The target was a bacterial DUF86 domain-containing protein. Its site lay on helical segments near the two ends of the chain, which combined hydrophobic side chains with glutamines and charged residues.

Target sequence: MTQLTQQKIFEKLESLREYVSYLRTLRSEAGSEKQFLADFHVFGNTERYLQLSVQSIIDIAHLVIIDQGLKRPDDNYEAVSLLHNQGIVSESLANKLTKMVGLRNILVHEYGKIDRKKVYEILTNQLGDLEEFQKQILKYLKGPHGREES

The starting design was an 88-residue minibinder: SAAAEEEARQTLQRQATIVGRLYRDAKGEPDGEEIKEFLFQSIVREQRPMGATKEEMIEGLRELLQADGLEPDVAETVEDFIEWLKRQ

All structures and outcomes described here were computed, not measured, and real binding may differ. Each variant was made from the best design so far, called the template, and compared with it.

## Variant 1: E34R

E34, in the binder's second helix, formed a salt bridge with target K142. Once E34R was made, the predicted interaction was severely undermined. The variant could not be placed reliably on the target. Arginine probably replaced an attraction to the lysine with a repulsion, and the starting design remained the template.

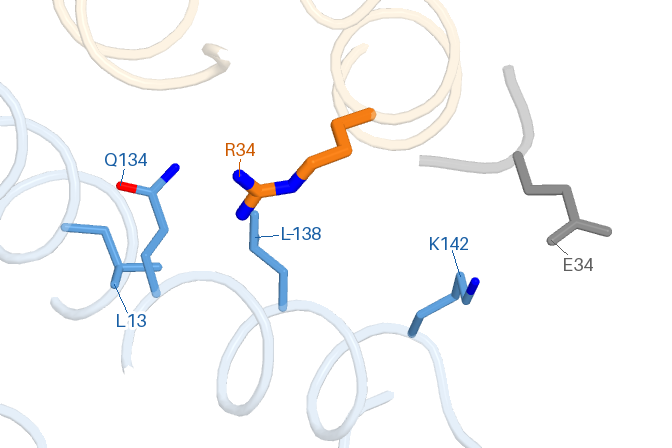
E34R laid onto the earlier design's pose, with the old side chain gray, the new one orange, and target L13, Q134, L138 and K142 blue. The close-ups each come from a single predicted structure, whose polar contacts are dashed; the text counts only contacts that most of the models share.

## Variant 2: Q15F

Q15, in the binder's first helix, only grazed target Q7. The computed verdict on Q15F was an equivalent binder. Phenylalanine lay against target Q7 and F10, but the added contact apparently brought no net benefit, and the mutation was not kept.

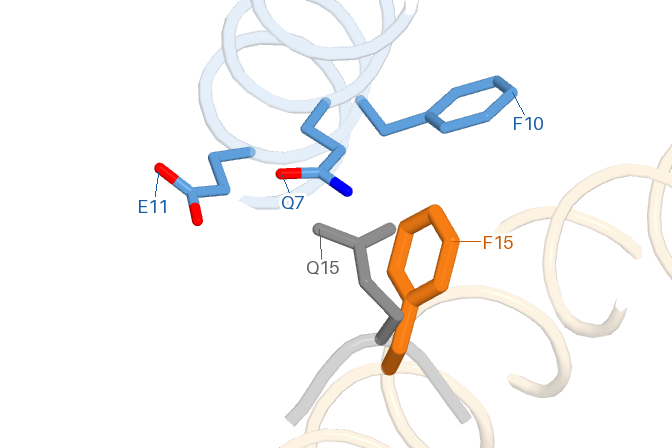
Q15F with target Q7, F10 and E11.

## Variant 3: L39M

Binder L39, in helix 2, rested against target F10. According to the structural model, L39M increased binding. Methionine kept that contact, while binder Q15 gained a hydrogen bond to target Q7. The flexible, unbranched side chain may have fitted the aromatic ring better. This variant became the template.

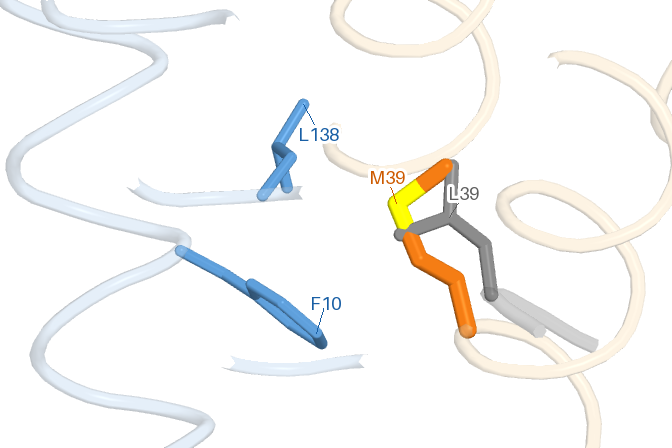
L39M with target F10 and L138.

## Variant 4: V44A

Binder V44, in helix 2, made no lasting contact with the target. For V44A, the prediction was improved binding, and the mutation was carried forward. Alanine made no lasting contact either. Binder D25 settled against target R17, while hydrogen bonds from binder Q15 and D25 to target Q7 and Q134, respectively, were lost. These shifts did not clearly explain the gain.

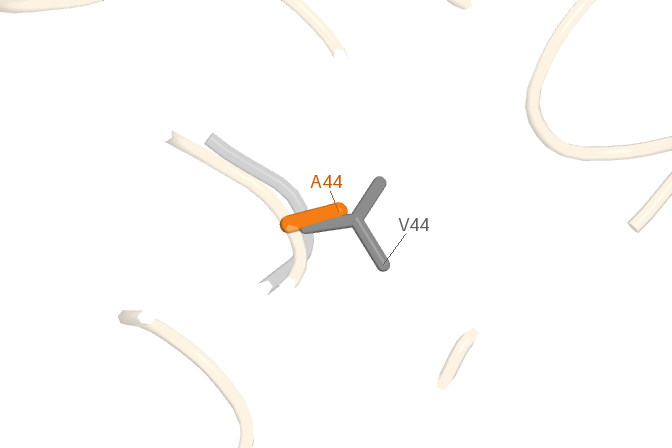
V44A, with no target residue close enough to be drawn.

## Variant 5: R21E

Binder R21, in helix 1, formed a salt bridge with target E14 and lay against both E14 and the like-charged R17. Under R21E, predicted affinity fell steeply, and no reliable binding arrangement emerged. Although glutamate might have suited target R17, repulsion from E14 probably outweighed any such benefit. The template kept R21.

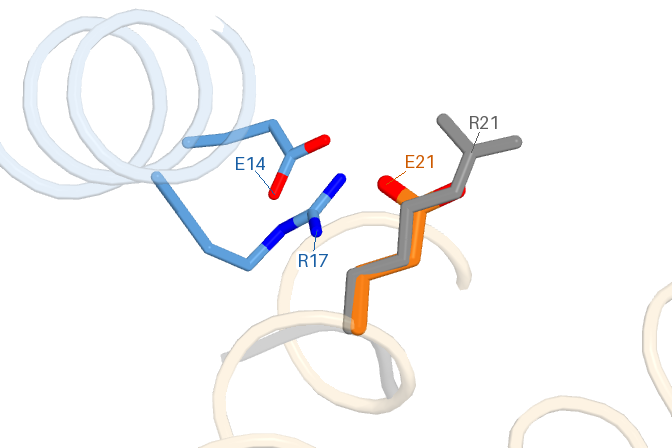
R21E laid onto the earlier design's pose, with target E14 and R17.

## Variant 6: R21F, Q41N and I43F

Binder R21 paired with target E14, while Q41 and I43, in helix 2, brushed target R147 and Q7, respectively. Once R21F, Q41N and I43F were made, the modelled interaction was greatly weakened. The complex was too uncertain for its contacts to be read. Loss of the salt bridge was a plausible cause, but the three effects could not be separated. None of the mutations was kept.

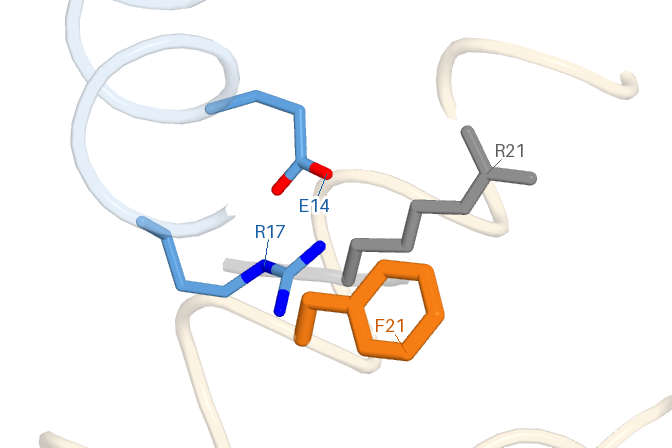
R21F with target E14 and R17.

## Variant 7: E46L

Binder E46, in helix 2, lay against target L4 and Q7. The E46L variant was predicted to be an improved binder and became the template. Leucine contacted target Q3 and Q7. Glutamate had formed no salt bridge here, so the gain may have come from removing a charge that was partly shielded from water without a partner.

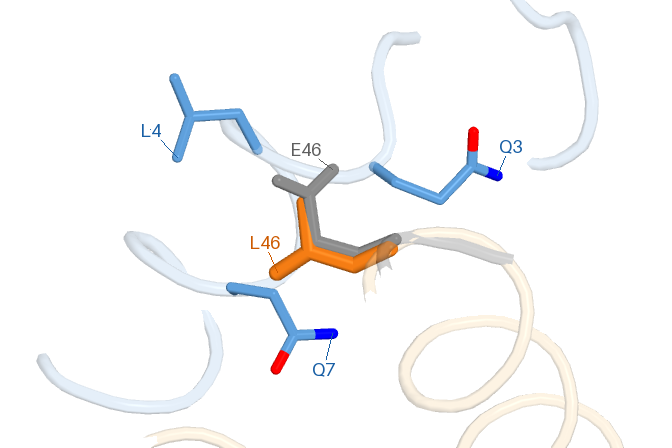
E46L with target Q3, L4 and Q7.

## Variant 8: E34S

Binder E34 still lay against target K142 and formed a salt bridge with it. In the model, E34S left binding essentially unaffected, and it was not adopted. Serine touched K142, but the bridges from both binder E34 and D31 disappeared. This suggested that E34R had suffered from the added positive charge or bulk more than from the missing glutamate.

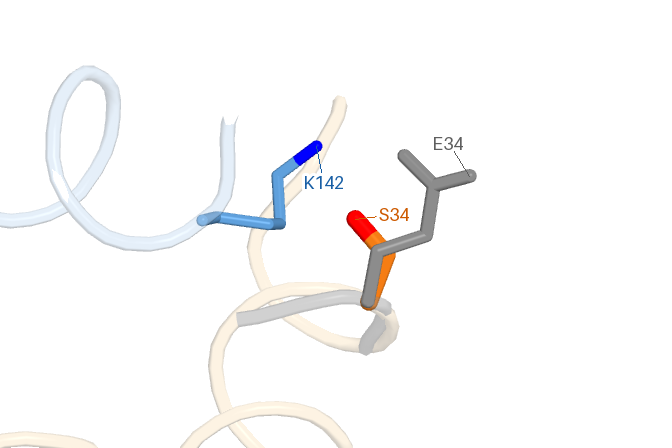
E34S with target K142.

## Variant 9: R24A, I43V and P49S

Binder R24, in helix 1, held its positive charge near target R17. In helix 2, binder I43 grazed target Q7, and P49 had no stable contact. The predicted result of R24A, I43V and P49S was improved binding, and all three entered the template.

A24 and V43 only brushed target R17 and Q7, respectively, and S49 made no stable contact. However, target R17 gained a salt bridge with binder D25 and a backbone hydrogen bond with binder R21. Binder Q15 also switched its hydrogen bond from target E11 to Q7. Relief of repulsion around R17 was a likely explanation, although no mutation was tested alone.

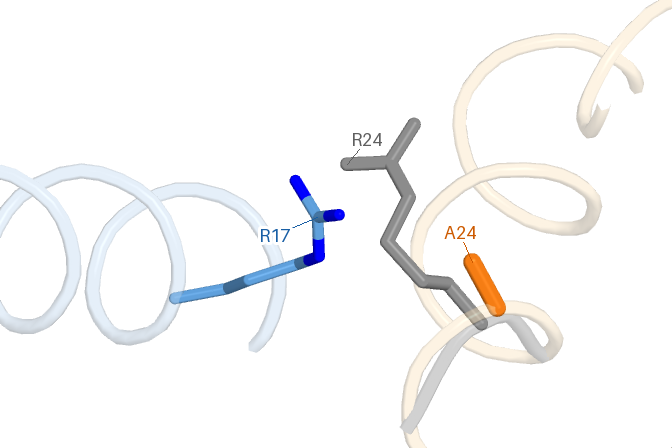
R24A with target R17.

## Variant 10: L46N

Binder L46 rested against target Q3 and Q7. Under L46N, predicted affinity held steady, and the template kept leucine. Asparagine touched the same glutamines, while the hydrogen bond from binder Q15 moved back to target E11. Since a neutral polar residue served about as well, the benefit of E46L probably owed more to charge removal than to hydrophobicity.

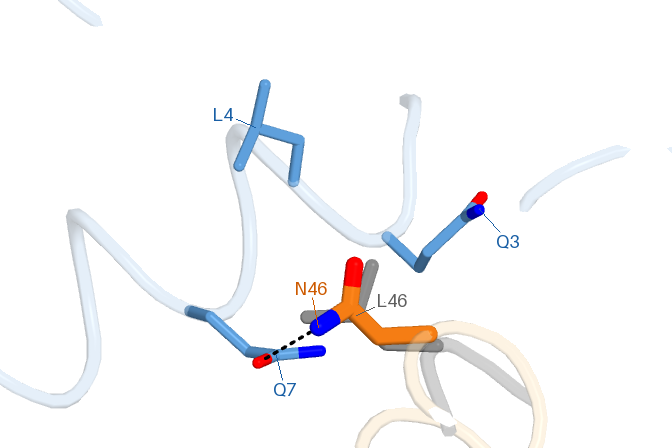
L46N with target Q3, L4 and Q7.

## Variant 11: D31Y

D31, in the loop between the binder's first two helices, formed a salt bridge with target K142. Once D31Y was made, the computed interaction was weakened, and the mutation was dropped. Tyrosine lay against target K139 and K142 but could not pair with their charges. The bridge had vanished without cost in E34S, so the bulky ring may also have suited this loop poorly.

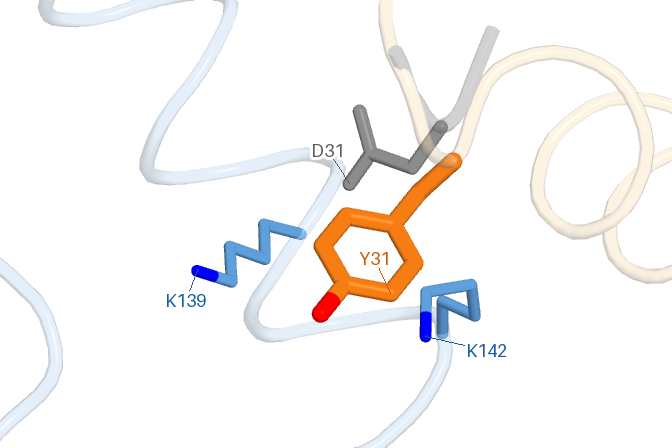
D31Y with target K139 and K142.

## Variant 12: R45N

Binder R45, in helix 2, contacted target Q3. The model judged R45N an equivalent binder, and the template was unchanged. Asparagine maintained the contact, although binder D25 lost its hydrogen bond to target Q134. Neither the length nor the charge of arginine seemed necessary here.

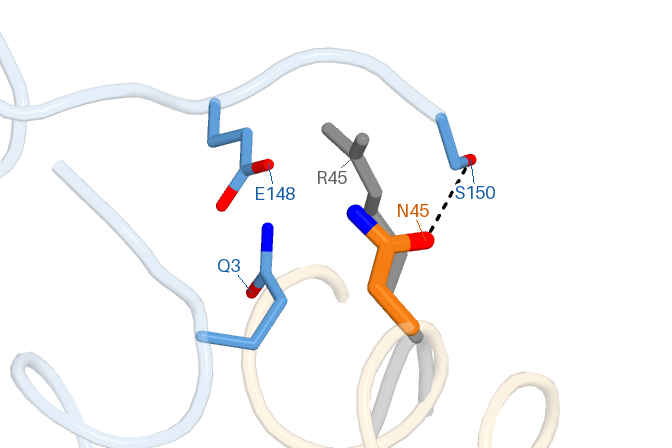
R45N with target Q3, E148 and S150.

## Variant 13: R21L

Binder R21 lay against target E14 and R17, with a salt bridge to the first and a backbone hydrogen bond to the second. According to the model, R21L decreased binding, and it was set aside. Leucine preserved all these contacts except the salt bridge. Together with the earlier replacements, this pointed to a preference for positive charge opposite E14.

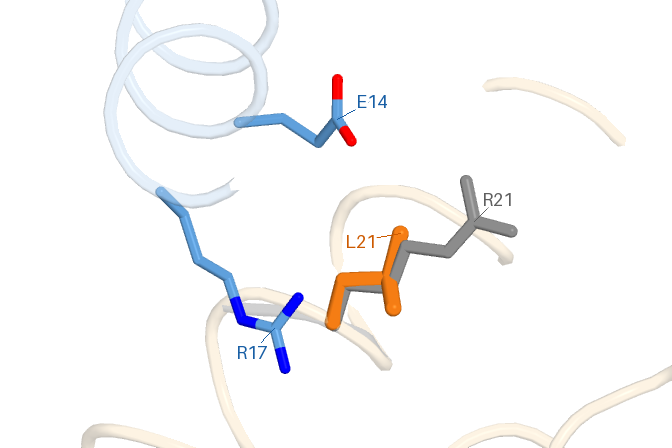
R21L with target E14 and R17.

## Variant 14: L22W

Binder L22, in helix 1, nestled against target F10 and L13. For L22W, the prediction was poorer binding. Tryptophan contacted target L138 instead, which binder M39 now also reached, and hydrogen bonds to target Q7, R17 and Q134 were lost as one to E11 formed. The large ring probably did not fit the space that leucine filled, so L22 stayed.

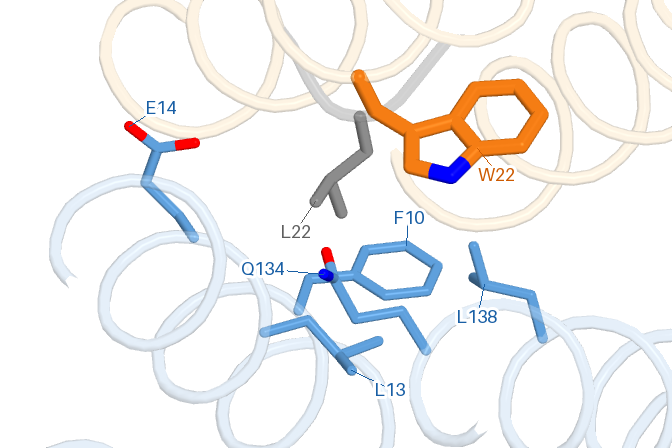
L22W with target F10, L13, E14, Q134 and L138.

## Variant 15: Q41E

Binder Q41 formed a hydrogen bond with target R147. Under Q41E, expected affinity stayed about level. Glutamate only skimmed R147, and binder L46 lost contact with target Q3. The opposite charges formed no salt bridge, perhaps because the arginine was mobile near the chain's end. The mutation was not kept.

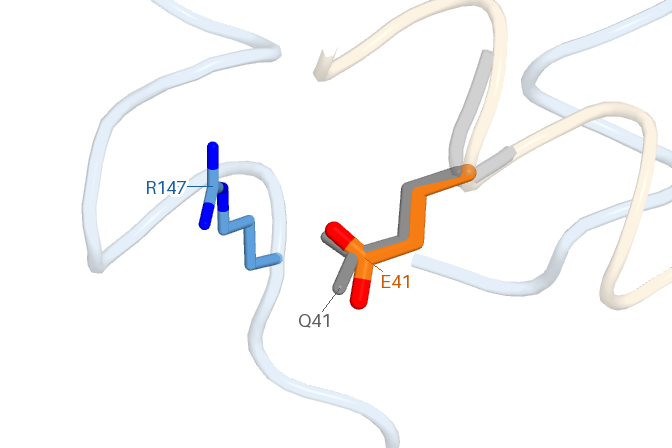
Q41E with target R147.

## Variant 16: E29D

E29, in the binder's loop, formed a salt bridge with target K135. With E29D in place, the predicted interaction was preserved. The shorter aspartate still paired with the lysine, suggesting that either acid could serve, despite some rearrangement of contacts elsewhere. The template retained E29.

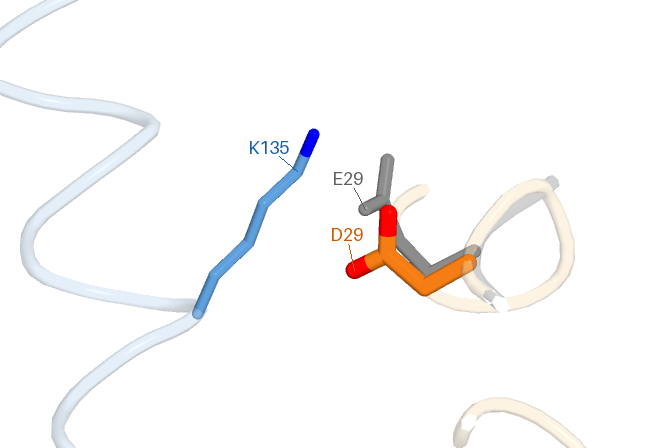
E29D with target K135.

## Variant 17: I18Y, A24Q and D31E

Binder I18, in helix 1, sat against target F10, E11 and E14. Binder A24 grazed target R17, and binder D31 paired with target K142. The computed verdict on I18Y, A24Q and D31E was a severely impaired binder, and none was kept.

Q24 and E31 preserved the earlier contacts, but Y18 no longer reached F10. The salt bridge from binder R14 to target E11 also disappeared, as did the hydrogen bond from binder Q15 to target Q7. Crowding by tyrosine was a reasonable inference, though no variant isolated it.

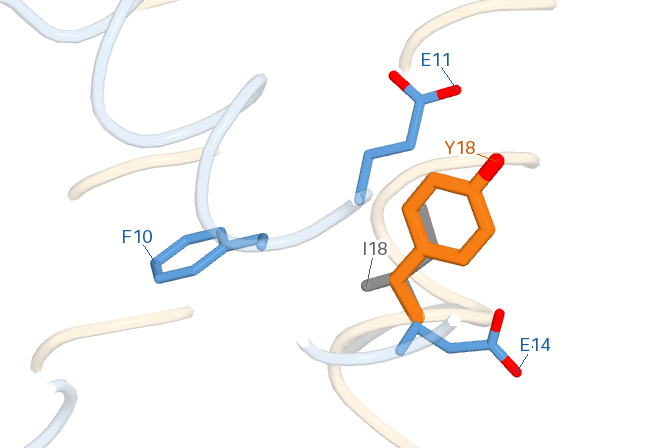
I18Y with target F10, E11 and E14.

## Variant 18: R14Y

Binder R14, in helix 1, formed a salt bridge with target E11. In the structural model, R14Y reduced binding, and it was not adopted. Tyrosine lay against E11, and binder L22 gained contact with target E14, but this packing apparently could not replace the charge pair.

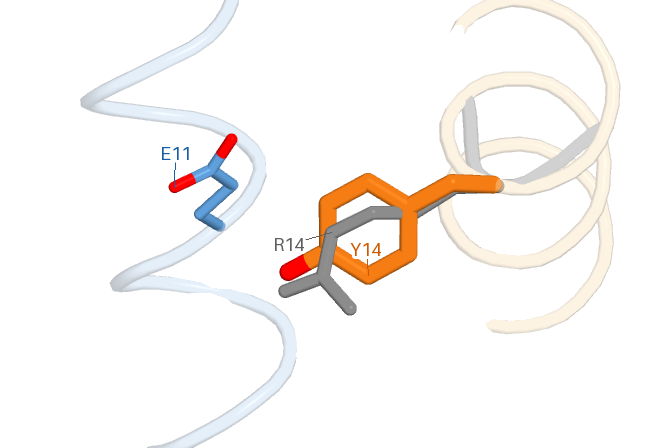
R14Y with target E11.

## Variant 19: Q15Y

Binder Q15 touched target Q7 and formed a hydrogen bond with it. The predicted result of Q15Y was poorer binding, so glutamine stayed. Tyrosine contacted target Q7 and E11 and formed its hydrogen bond with E11. Phenylalanine had been tolerated in an earlier template, and the bond had switched partners harmlessly before, so the contacts did not readily explain the loss.

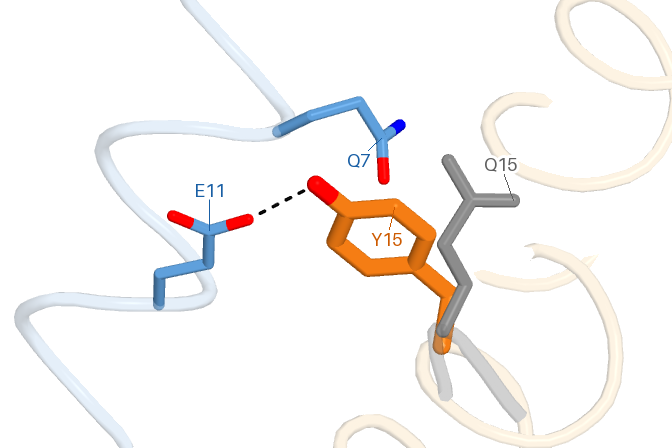
Q15Y with target Q7 and E11.

## The final design and the target's preferences

The best design was variant 9, which carried R24A, L39M, I43V, V44A, E46L and P49S. It was predicted to bind far better than the starting design, and its interface was modelled with confidence.

Final sequence: SAAAEEEARQTLQRQATIVGRLYADAKGEPDGEEIKEFMFQSVARLQRSMGATKEEMIEGLRELLQADGLEPDVAETVEDFIEWLKRQ

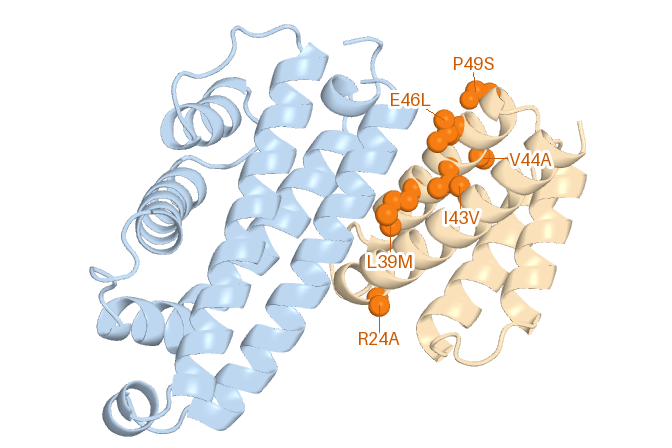
The final complex, with the target pale blue, the binder pale orange, and side chains that differ from the start as orange spheres.

The predictions favored a hydrophobic center in which binder I18, L22, F38 and M39 surrounded target F10. Methionine was preferred to leucine at 39, whereas large aromatic replacements fared poorly at 22 and, in combination with other mutations, at 18. Binder I35 against target L138, and binder S42 hydrogen-bonded to target Q6 and Q7, extended the interface, although these two, like F38, were never varied.

Around this center, the predictions favored complementary charges: binder R14 and R21 opposite target E11 and E14, and acids at binder positions 25, 29 and 31 opposite target R17, K135 and K142. A small neutral residue appeared to suit binder position 24, an uncharged one suited 46, and glutamine sufficed at 15. Positions 34, 41 and 45 tolerated some polar substitutions. The choices the predictions disfavored were positive charge at 34 and probably 24, an acid at 21 or 46, and tyrosine at 14, 15 or 31.